Biochemist: A lone tryptophan sits in the site on our target, the spliceosomal protein Sm D2, among strands bearing hydrophobic and basic side chains. The binder is a nanobody.

The target sequence is: MKSEVTIEENRDNPEDGPLGLLSECVKDNAQVLINCRNNRKILGRVKAFDRHCNLLLTGVREIWVEVVKDKKKKKKINKDRYISILFLRGDSVILILRNPK

The starting nanobody is: QVQLVESGGGSVQAGGSLRLSCAASGQIFLFDAMGWFRQAPGKEREGVAALEIYNGRTYYADSVKGRFTVSLDNAKNTVYLQMNSLKPEDTALYYCAAIIFFEDGDFDADDVDYWGQGTQVTVSA

Modelled complex:
Amino acid sequence: MKSEVTIEENRDNPEDGPLGLLSECVKDNAQVLINCRNNRKILGRVKAFDRHCNLLLTGVREIWVEVVKDKKKKKKINKDRYISILFLRGDSVILILRNPK
Amino acid sequence: QVQLVESGGGSVQAGGSLRLSCAASGQIFLFDAMGWFRQAPGKEREGVAALEIYNGRTYYADSVKGRFTVSLDNAKNTVYLQMNSLKPEDTALYYCAAIIFFEDGDFDADDVDYWGQGTQVTVSA
């Protein structure tokens, strides 16, 4: 894992640009919810990011839906799993929400 | 673990108003939507109103359109149902619901992930 954080380290002032949100999340060790393509939600803490919105996340809970047959009907069941460290490509990200609490 | 706690139910005369509240604890931002269902005695639980958490879009059952309004107070993690022009047929046990994965306009009880305990609304003629 590279701690190359030139983008985060340019003390950008909380640059008013969109990456400022991620800078604050790293600084505050904030929990985020990420909606991804393929109807997946990622809940975790941002350890690092780059200018392409690639993310290094820790303490991750991934949540998704599976469709299974149940007595000739399709049934949706939520599934989750825990991932201690996750690299998430920026092009998979639909939106990022910071936990307001 | 999320807990949903309803309040604001009670008895009113037809034509009156009530406001239900649903306070959520835990990871409310996990949900795509929150909303309200109701169940009258002897009937199936039916969707009343829903609100998408991130964009504020709202959906209503035809029987309540124009009379009920669902809203969200982000600061308090509380969803409200303002019920105006109440009718005796609105009498039911009202449940708060939270849905992790919500498809536009489709608030089916089978898709609800968390339920509140219910609060009674009684409308007398």
């Amino acid at each position: 894992m590279k701690s190359e954080v030139t983008i985060e380290e340019n003390r950008d002032n909380p640059e008013d640009g969109p990456l400022g949100l991620l800078s604050e999340c790293v600084k505050d060790n904030a929990q985020v919810l990420i909606n991804c393509r393929n109807n997946r939600k990622i809940l975790g803490r941002v350890k690092a990011f780059d200018r392409h919105c690639n993310l290094l996340l820790t303490g991750v809970r991934e949540i998704w839906v599976e469709v299974v047959k149940d007595k000739k009907k399709k049934k949706k069941i939520n599934k989750d799993r825990y991932i201690s460290i996750l690299f998430l490509r920026g092009d998979s990200v639909i939106l990022i929400l910071r936990n307001p609490k | 673990q999320v807990q949903l706690v309803e309040s604001g139910g009670g008895s009113v005369q037809a034509g009156g108003s009530l406001r239900l509240s649903c306070a959520a604890s835990g990871q409310i931002f996990l949900f795509d939507a929150m909303g309200w269902f109701r169940q009258a005695p002897g009937k199936e639980r039916e969707g009343v109103a829903a609100l998408e958490i991130y964009n504020g879009r709202t959906y209503y059952a035809d029987s309540v359109k124009g009379r009920f309004t669902v809203s969200l107070d982000n600061a308090k993690n509380t969803v409200y149902l303002q019920m105006n022009s109440l009718k005796p047929e609105d009498t039911a046990l009202y449940y708060c619901a939270a849905i992790i994965f919500f498809e536009d306009g489709d608030f089916d009880a089978d898709d609800v992930d968390y339920w509140g305990q219910g609060t009674q609304v009684t409308v007398s003629a």

Structural biologist: Every structure and outcome here is a prediction, with no experiment behind it. Numbering is sequential along each chain, not an antibody scheme. Initially, the binder's CDR1 places F29 against the target's hydrophobic residues and C-terminal tail, while D32 pairs with target K41. In CDR2, Y54 meets target L97. CDR3 contributes I100, F101 and D113.

Biochemist: Quick check on I100L with F101T in CDR3: gain, loss or wash?

Structural biologist: A large predicted loss. Originally I100 rests on target K41, and F101 lies against target N39, K41, I63, V65 and that tryptophan, W64. The variant has no reliable placement. Threonine may be too small and polar to replace the ring, though both positions change.

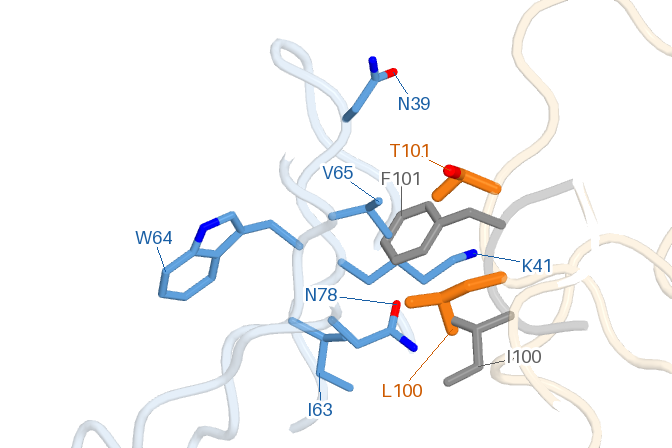
F101T and I100L near target K41 and W64, with old side chains gray, new ones orange and target residues blue. Only one of the repeated predictions is pictured each time, with dashes for its possible hydrogen bonds; some don't hold up in repeat predictions, and the text doesn't count them.

Biochemist: Is I100L with F101L a stronger binder than the start?

Structural biologist: No, it is predicted to be far weaker, again without a dependable pose. Leucine keeps position 101 hydrophobic but lacks phenylalanine's broad, flat face, so shape may matter too.

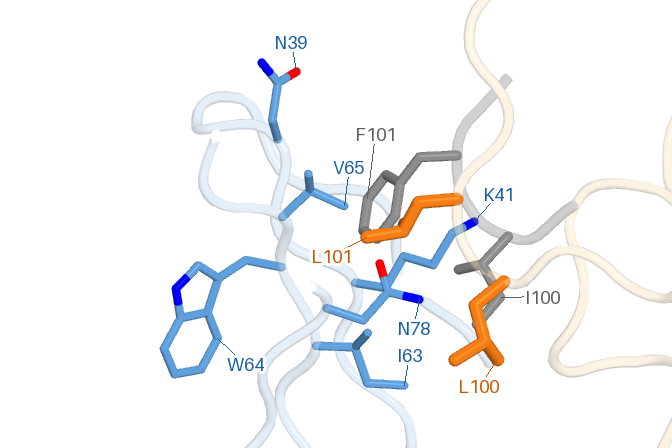
F101L and I100L beside target K41, I63 and W64.

Biochemist: Would F29P in CDR1, with F101L, strengthen the grip?

Structural biologist: No, the modelled grip weakens greatly, and the pose is uncertain. The original F29 touches target V32, L33, L43 and R98 through P100. Proline removes that aromatic surface and constrains the backbone, so both loops may suffer.

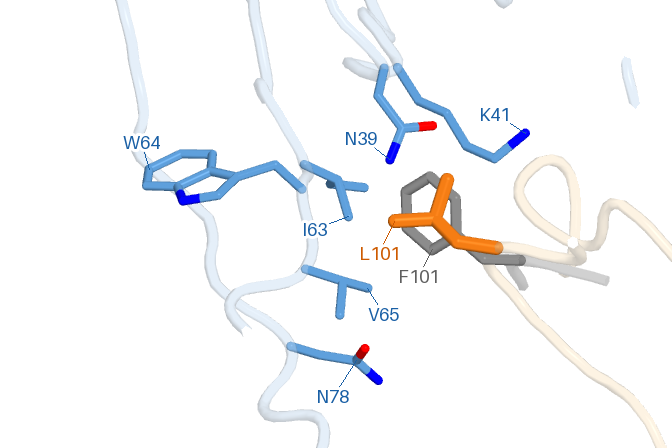
F101L against target N39, K41 and W64.

Biochemist: G26K in CDR1 with F101L: gain, loss or wash?

Structural biologist: A large computed loss, with no convincing placement. Binder G26 has no stable contact to lose, which points toward F101L, although replacing glycine could also reshape CDR1.

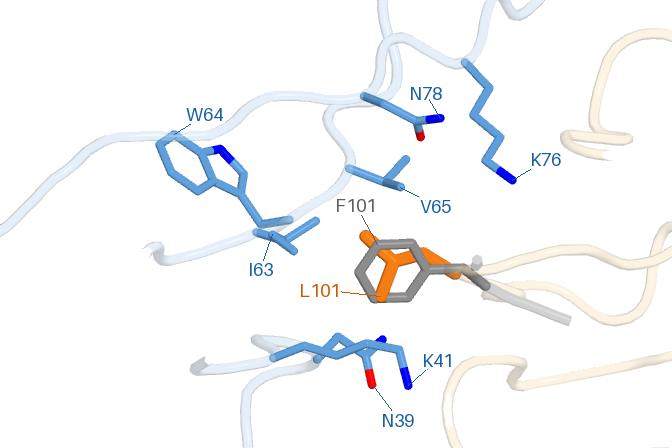
F101L among target K41, W64, V65 and K76.

Biochemist: Does F101L with D113S, both in CDR3, bind more strongly?

Structural biologist: No, it is predicted to be weaker, though less drastically. L101 still reaches target K41, W64 and V65 but loses N39 and I63, consistent with a smaller side chain covering less. S113 preserves the hydrogen bond to target N78. Elsewhere, binder L30 and D111 gain target L43 and K76 respectively, while binder F29 leaves target P100. The start remains the running best.

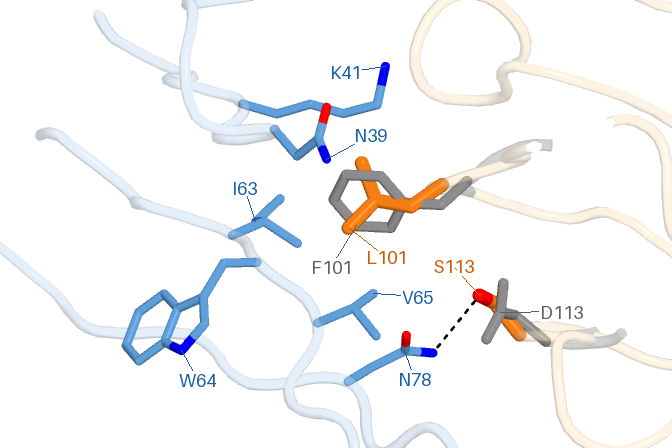
F101L and D113S with target K41, W64 and N78.

Biochemist: Would F29N in CDR1 and E103L in CDR3 tighten the hold?

Structural biologist: Yes, predicted binding improves greatly, and both edits carry forward. N29 gives up much of the ring's hydrophobic patch, sits against target L97 and P100, and hydrogen-bonds to the backbone of target K101. Binder E103 only grazes target K76, whereas L103 meets target V65, a suitably nonpolar partner. Binder L30 also gains a backbone hydrogen bond to target K41, and binder D111 settles against target K76. Either edit could drive the improvement.

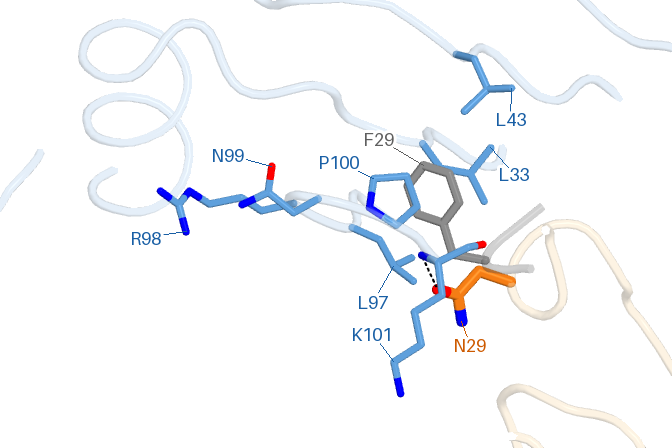
F29N near target L97, P100 and K101.

Biochemist: Quick check on D106F with D108E in CDR3: gain, loss or wash?

Structural biologist: A predicted gain, and both edits join the running best. Neither position holds a lasting contact before or after, so the contacts don't explain it.

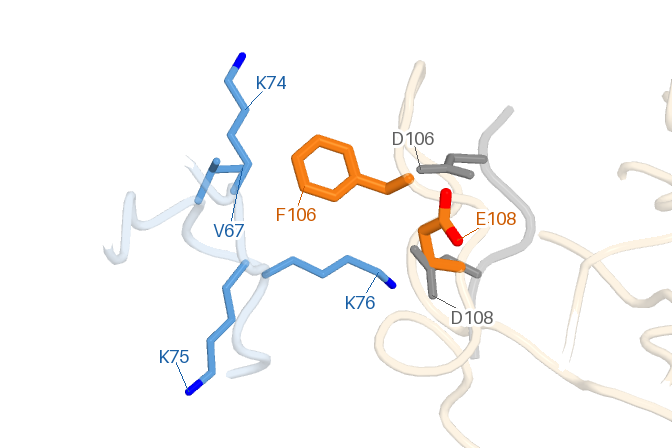
D106F and D108E with target V67, K74, K75 and K76.

Biochemist: Is the design with D110E and D113E in CDR3 stronger than that running best?

Structural biologist: No, it is modelled as far weaker. Position 110 loses a glancing touch on target K73, and binder I28 leaves target K101. Yet E113 keeps the hydrogen bond to target N78 and adds a salt bridge to K76. Perhaps the longer side chains shift the binder, at a cost that the new charge pair cannot repay.

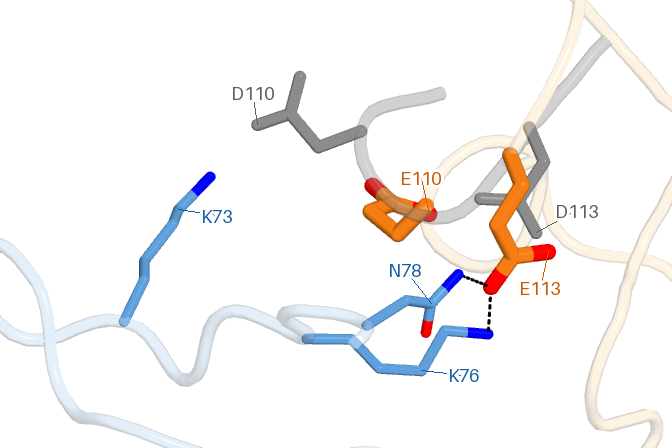
D113E and D110E with target K73, K76 and N78.

Biochemist: Would L103H with F106E in CDR3 improve the grip?

Structural biologist: No, the expected grip is much weaker. In the running best, L103 lightly brushes target N39, V65, V67 and K76; the more polar histidine brushes only N39. Position 106 still has no regular partner. Binder F101 loses a backbone hydrogen bond to target K76, and binder I28 and L30 slip off target K101 and L33, suggesting that the disturbance spreads to CDR1.

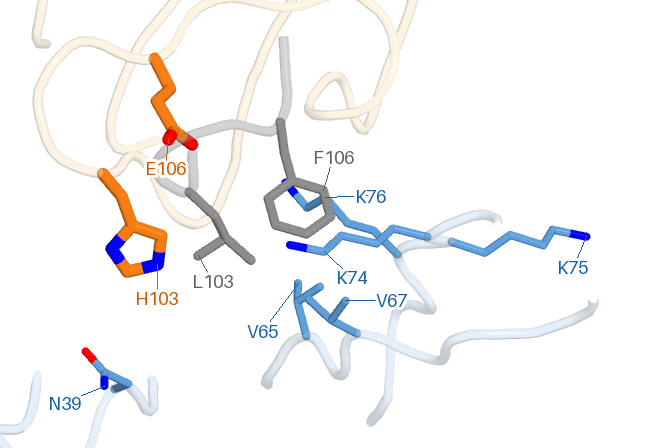
L103H and F106E with target N39, V65 and K76.

Biochemist: I53T in CDR2 with F106R: gain, loss or wash?

Structural biologist: A predicted loss. Position 53 has no persistent contact either way, and R106 merely skims target K74. Like charges may repel there, but the contacts explain little.

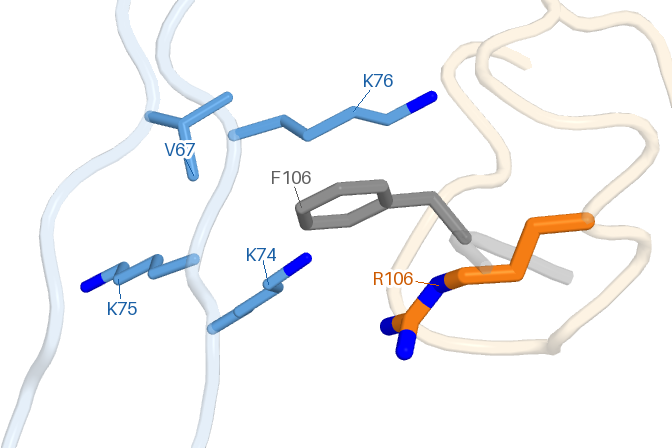
F106R near target K74, K75 and K76.

Biochemist: Is I28V with N29F in CDR1 a stronger binder?

Structural biologist: No, far weaker by prediction. The shorter V28 scarcely reaches target K101, where isoleucine rests. F29 contacts target L33, L43, P100 and K101, but its ring cannot supply asparagine's hydrogen bond to the K101 backbone. That suggests the polar contact is worth more than bulk here, though I28V may share the blame.

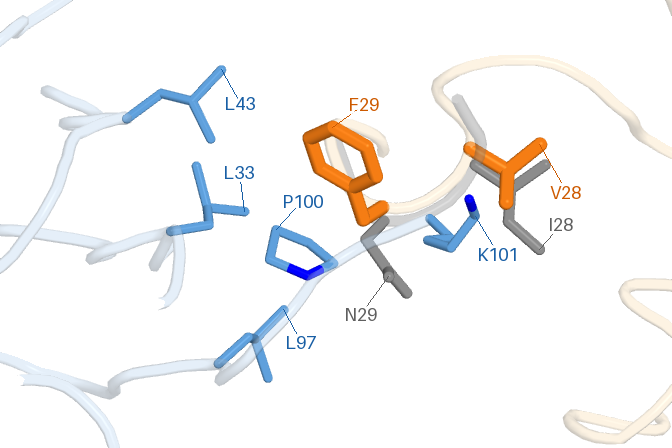
N29F and I28V beside target L33, P100 and K101.

Biochemist: Would I28F with D110A strengthen binding?

Structural biologist: No, computed binding stays roughly where it is, and neither edit is kept. F28 trades packing against target K101 for a hydrogen bond between their backbones, and binder N29 gains a similar bond. A110 drops the faint contact with target K73, suggesting that this contact is dispensable.

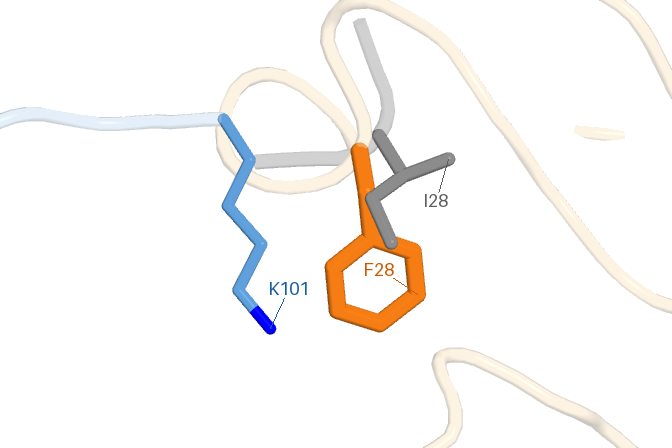
I28F beside target K101.

Biochemist: Quick check on L30D in CDR1 with Y54N in CDR2: gain, loss or wash?

Structural biologist: A large predicted loss, leaving no trustworthy pose. L30 normally lies on target L33, with its backbone bonded to K41, while binder Y54 covers target L95 and L97. Small polar replacements probably suit those leucines poorly, and burying aspartate's charge would be costly.

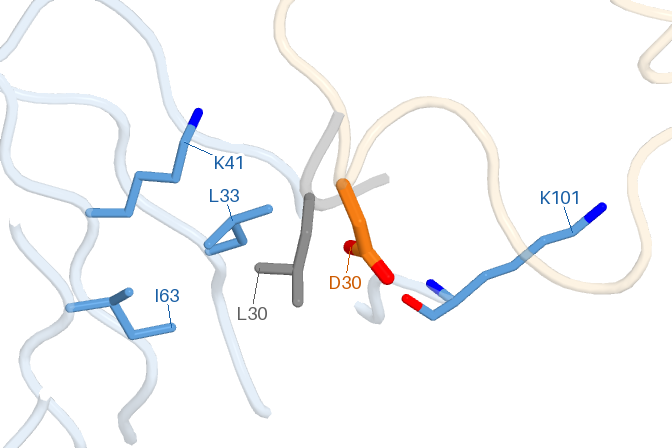
L30D laid onto the earlier design's pose, near target L33 and K41.

Biochemist: Does I99F with D111Q in CDR3 bind better than the running best?

Structural biologist: No, predicted binding is far worse. F99 loses isoleucine's slight touch on target K76, while Q111 retains both packing and a backbone hydrogen bond there. Binder I28 and N29 lose their packing and hydrogen bond with target K101. Added bulk or lost negative charge might tilt the binder.

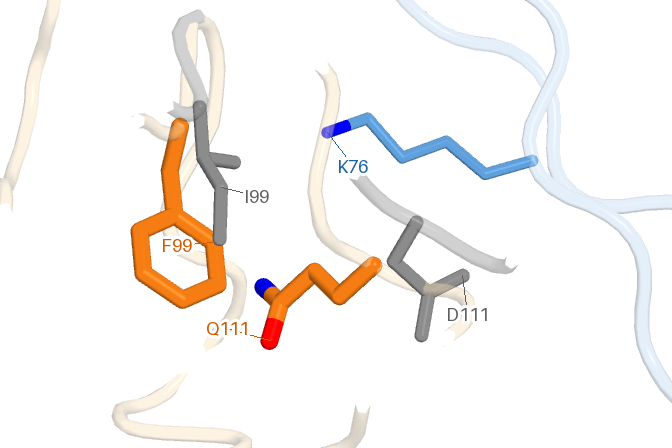
D111Q and I99F with target K76.

Biochemist: Would F101Y with D113P firm up the hold?

Structural biologist: No, the modelled hold weakens sharply, with no credible placement. In the running best, F101 nestles among target N39 to K41, I63 to V65, and N78, so even an added hydroxyl might not fit. But proline also removes the side chain that bonds to target N78 and restricts the backbone, so tyrosine cannot be judged alone.

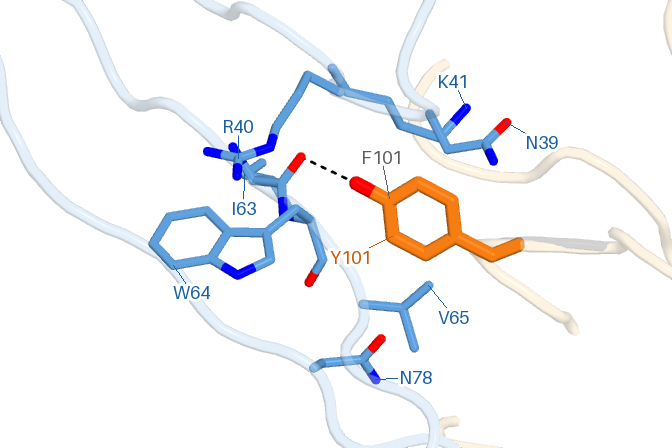
F101Y among target N39, R40, K41 and W64.

Biochemist: F101L with L103S: gain, loss or wash?

Structural biologist: A large computed loss, and the pose is unresolved. Both edits shrink side chains near target N39 and V65, plausibly stripping hydrophobic cover from the same patch.

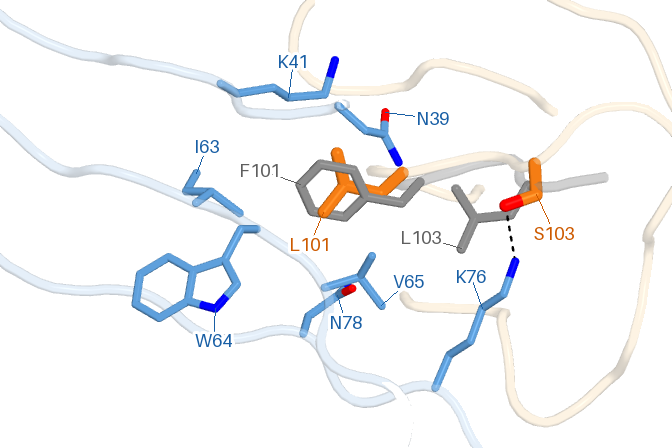
F101L and L103S near target N39, W64 and V65.

Biochemist: Is Y54W with D113Q the stronger binder?

Structural biologist: No, it is expected to be far weaker and cannot be placed reliably. Tryptophan may be too bulky for tyrosine's seat on target L95 and L97, or the longer glutamine may disturb the hydrogen bond to target N78.

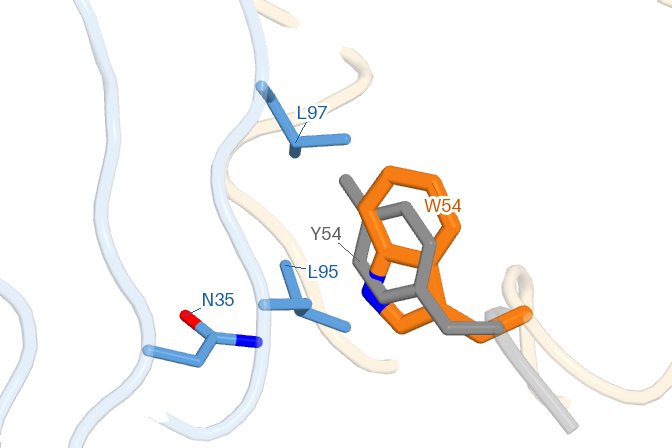
Y54W beside target N35, L95 and L97.

Biochemist: Would D32G in CDR1 with D111E strengthen the grip?

Structural biologist: No, the predicted grip weakens greatly. Glycine removes the salt bridge to target K41, whereas E111 keeps its packing and backbone hydrogen bond with target K76. The missing bridge is the likelier cause, though glycine may also loosen the loop.

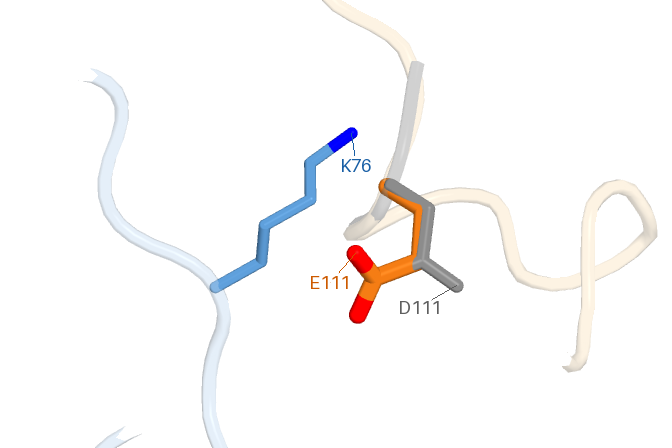
D111E beside target K76.

Biochemist: L30Y with D32H in CDR1: gain, loss or wash?

Structural biologist: A large predicted loss, without a settled pose. Histidine offers target K41 no negative charge, and tyrosine may crowd target L33 where leucine fits.

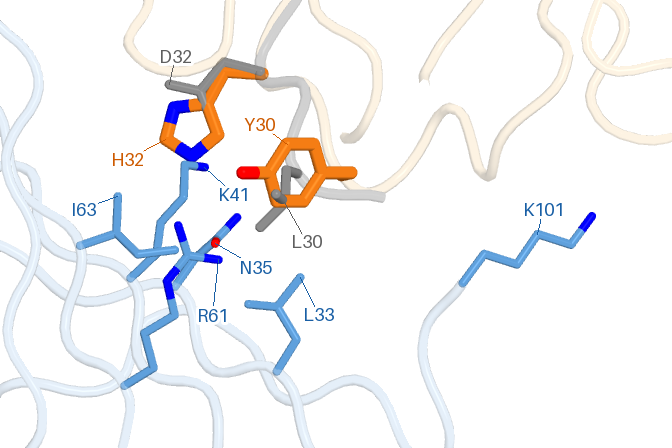
L30Y and D32H laid onto the earlier design's pose, near target L33 and K41.

Biochemist: Which design is best overall?

Structural biologist: The one carrying F29N, E103L, D106F and D108E. It is predicted to bind far better than the start, with a confidently modelled interface.

Its sequence is: QVQLVESGGGSVQAGGSLRLSCAASGQINLFDAMGWFRQAPGKEREGVAALEIYNGRTYYADSVKGRFTVSLDNAKNTVYLQMNSLKPEDTALYYCAAIIFFLDGFFEADDVDYWGQGTQVTVSA

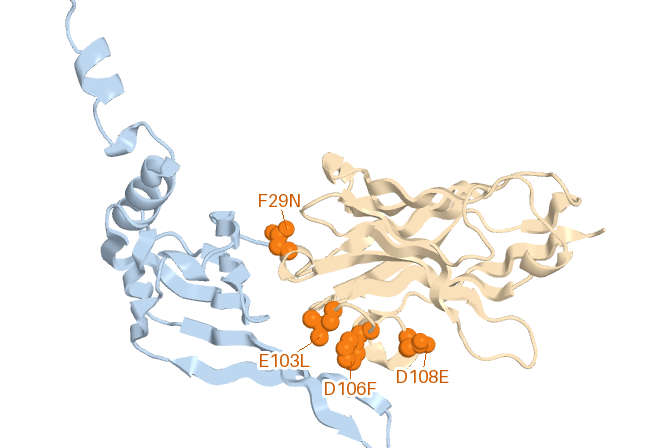
The whole final complex, with the target pale blue, the binder pale orange and side chains that differ from the start as orange spheres.

Biochemist: So what does this target want from a binder?

Structural biologist: The edits come in pairs, so individual preferences are inferred. In CDR3, the predictions favor phenylalanine at 101, spread across the target patch around K41 and W64, with I100 beside it and leucine at 103 near target V65. They favor short aspartates at 111 and 113 for target K76 and N78. Binder F106 and E108 help as a pair, for no visible reason.

In CDR1, they favor aspartate at 32 for the salt bridge to target K41, leucine at 30 against target L33, and a sizeable hydrophobic residue at 28 beside a hydrogen-bonding asparagine at 29 to hold the target's tail. In CDR2, tyrosine at 54 suits target L95 and L97.

They disfavor shrinking the ring at 101, removing the charge at 32, or setting small polar groups against the target's leucines and valines. Extra bulk at 30 or 54 and extra length at 113 also appear only in designs with much weaker predicted binding, even when a new salt bridge forms.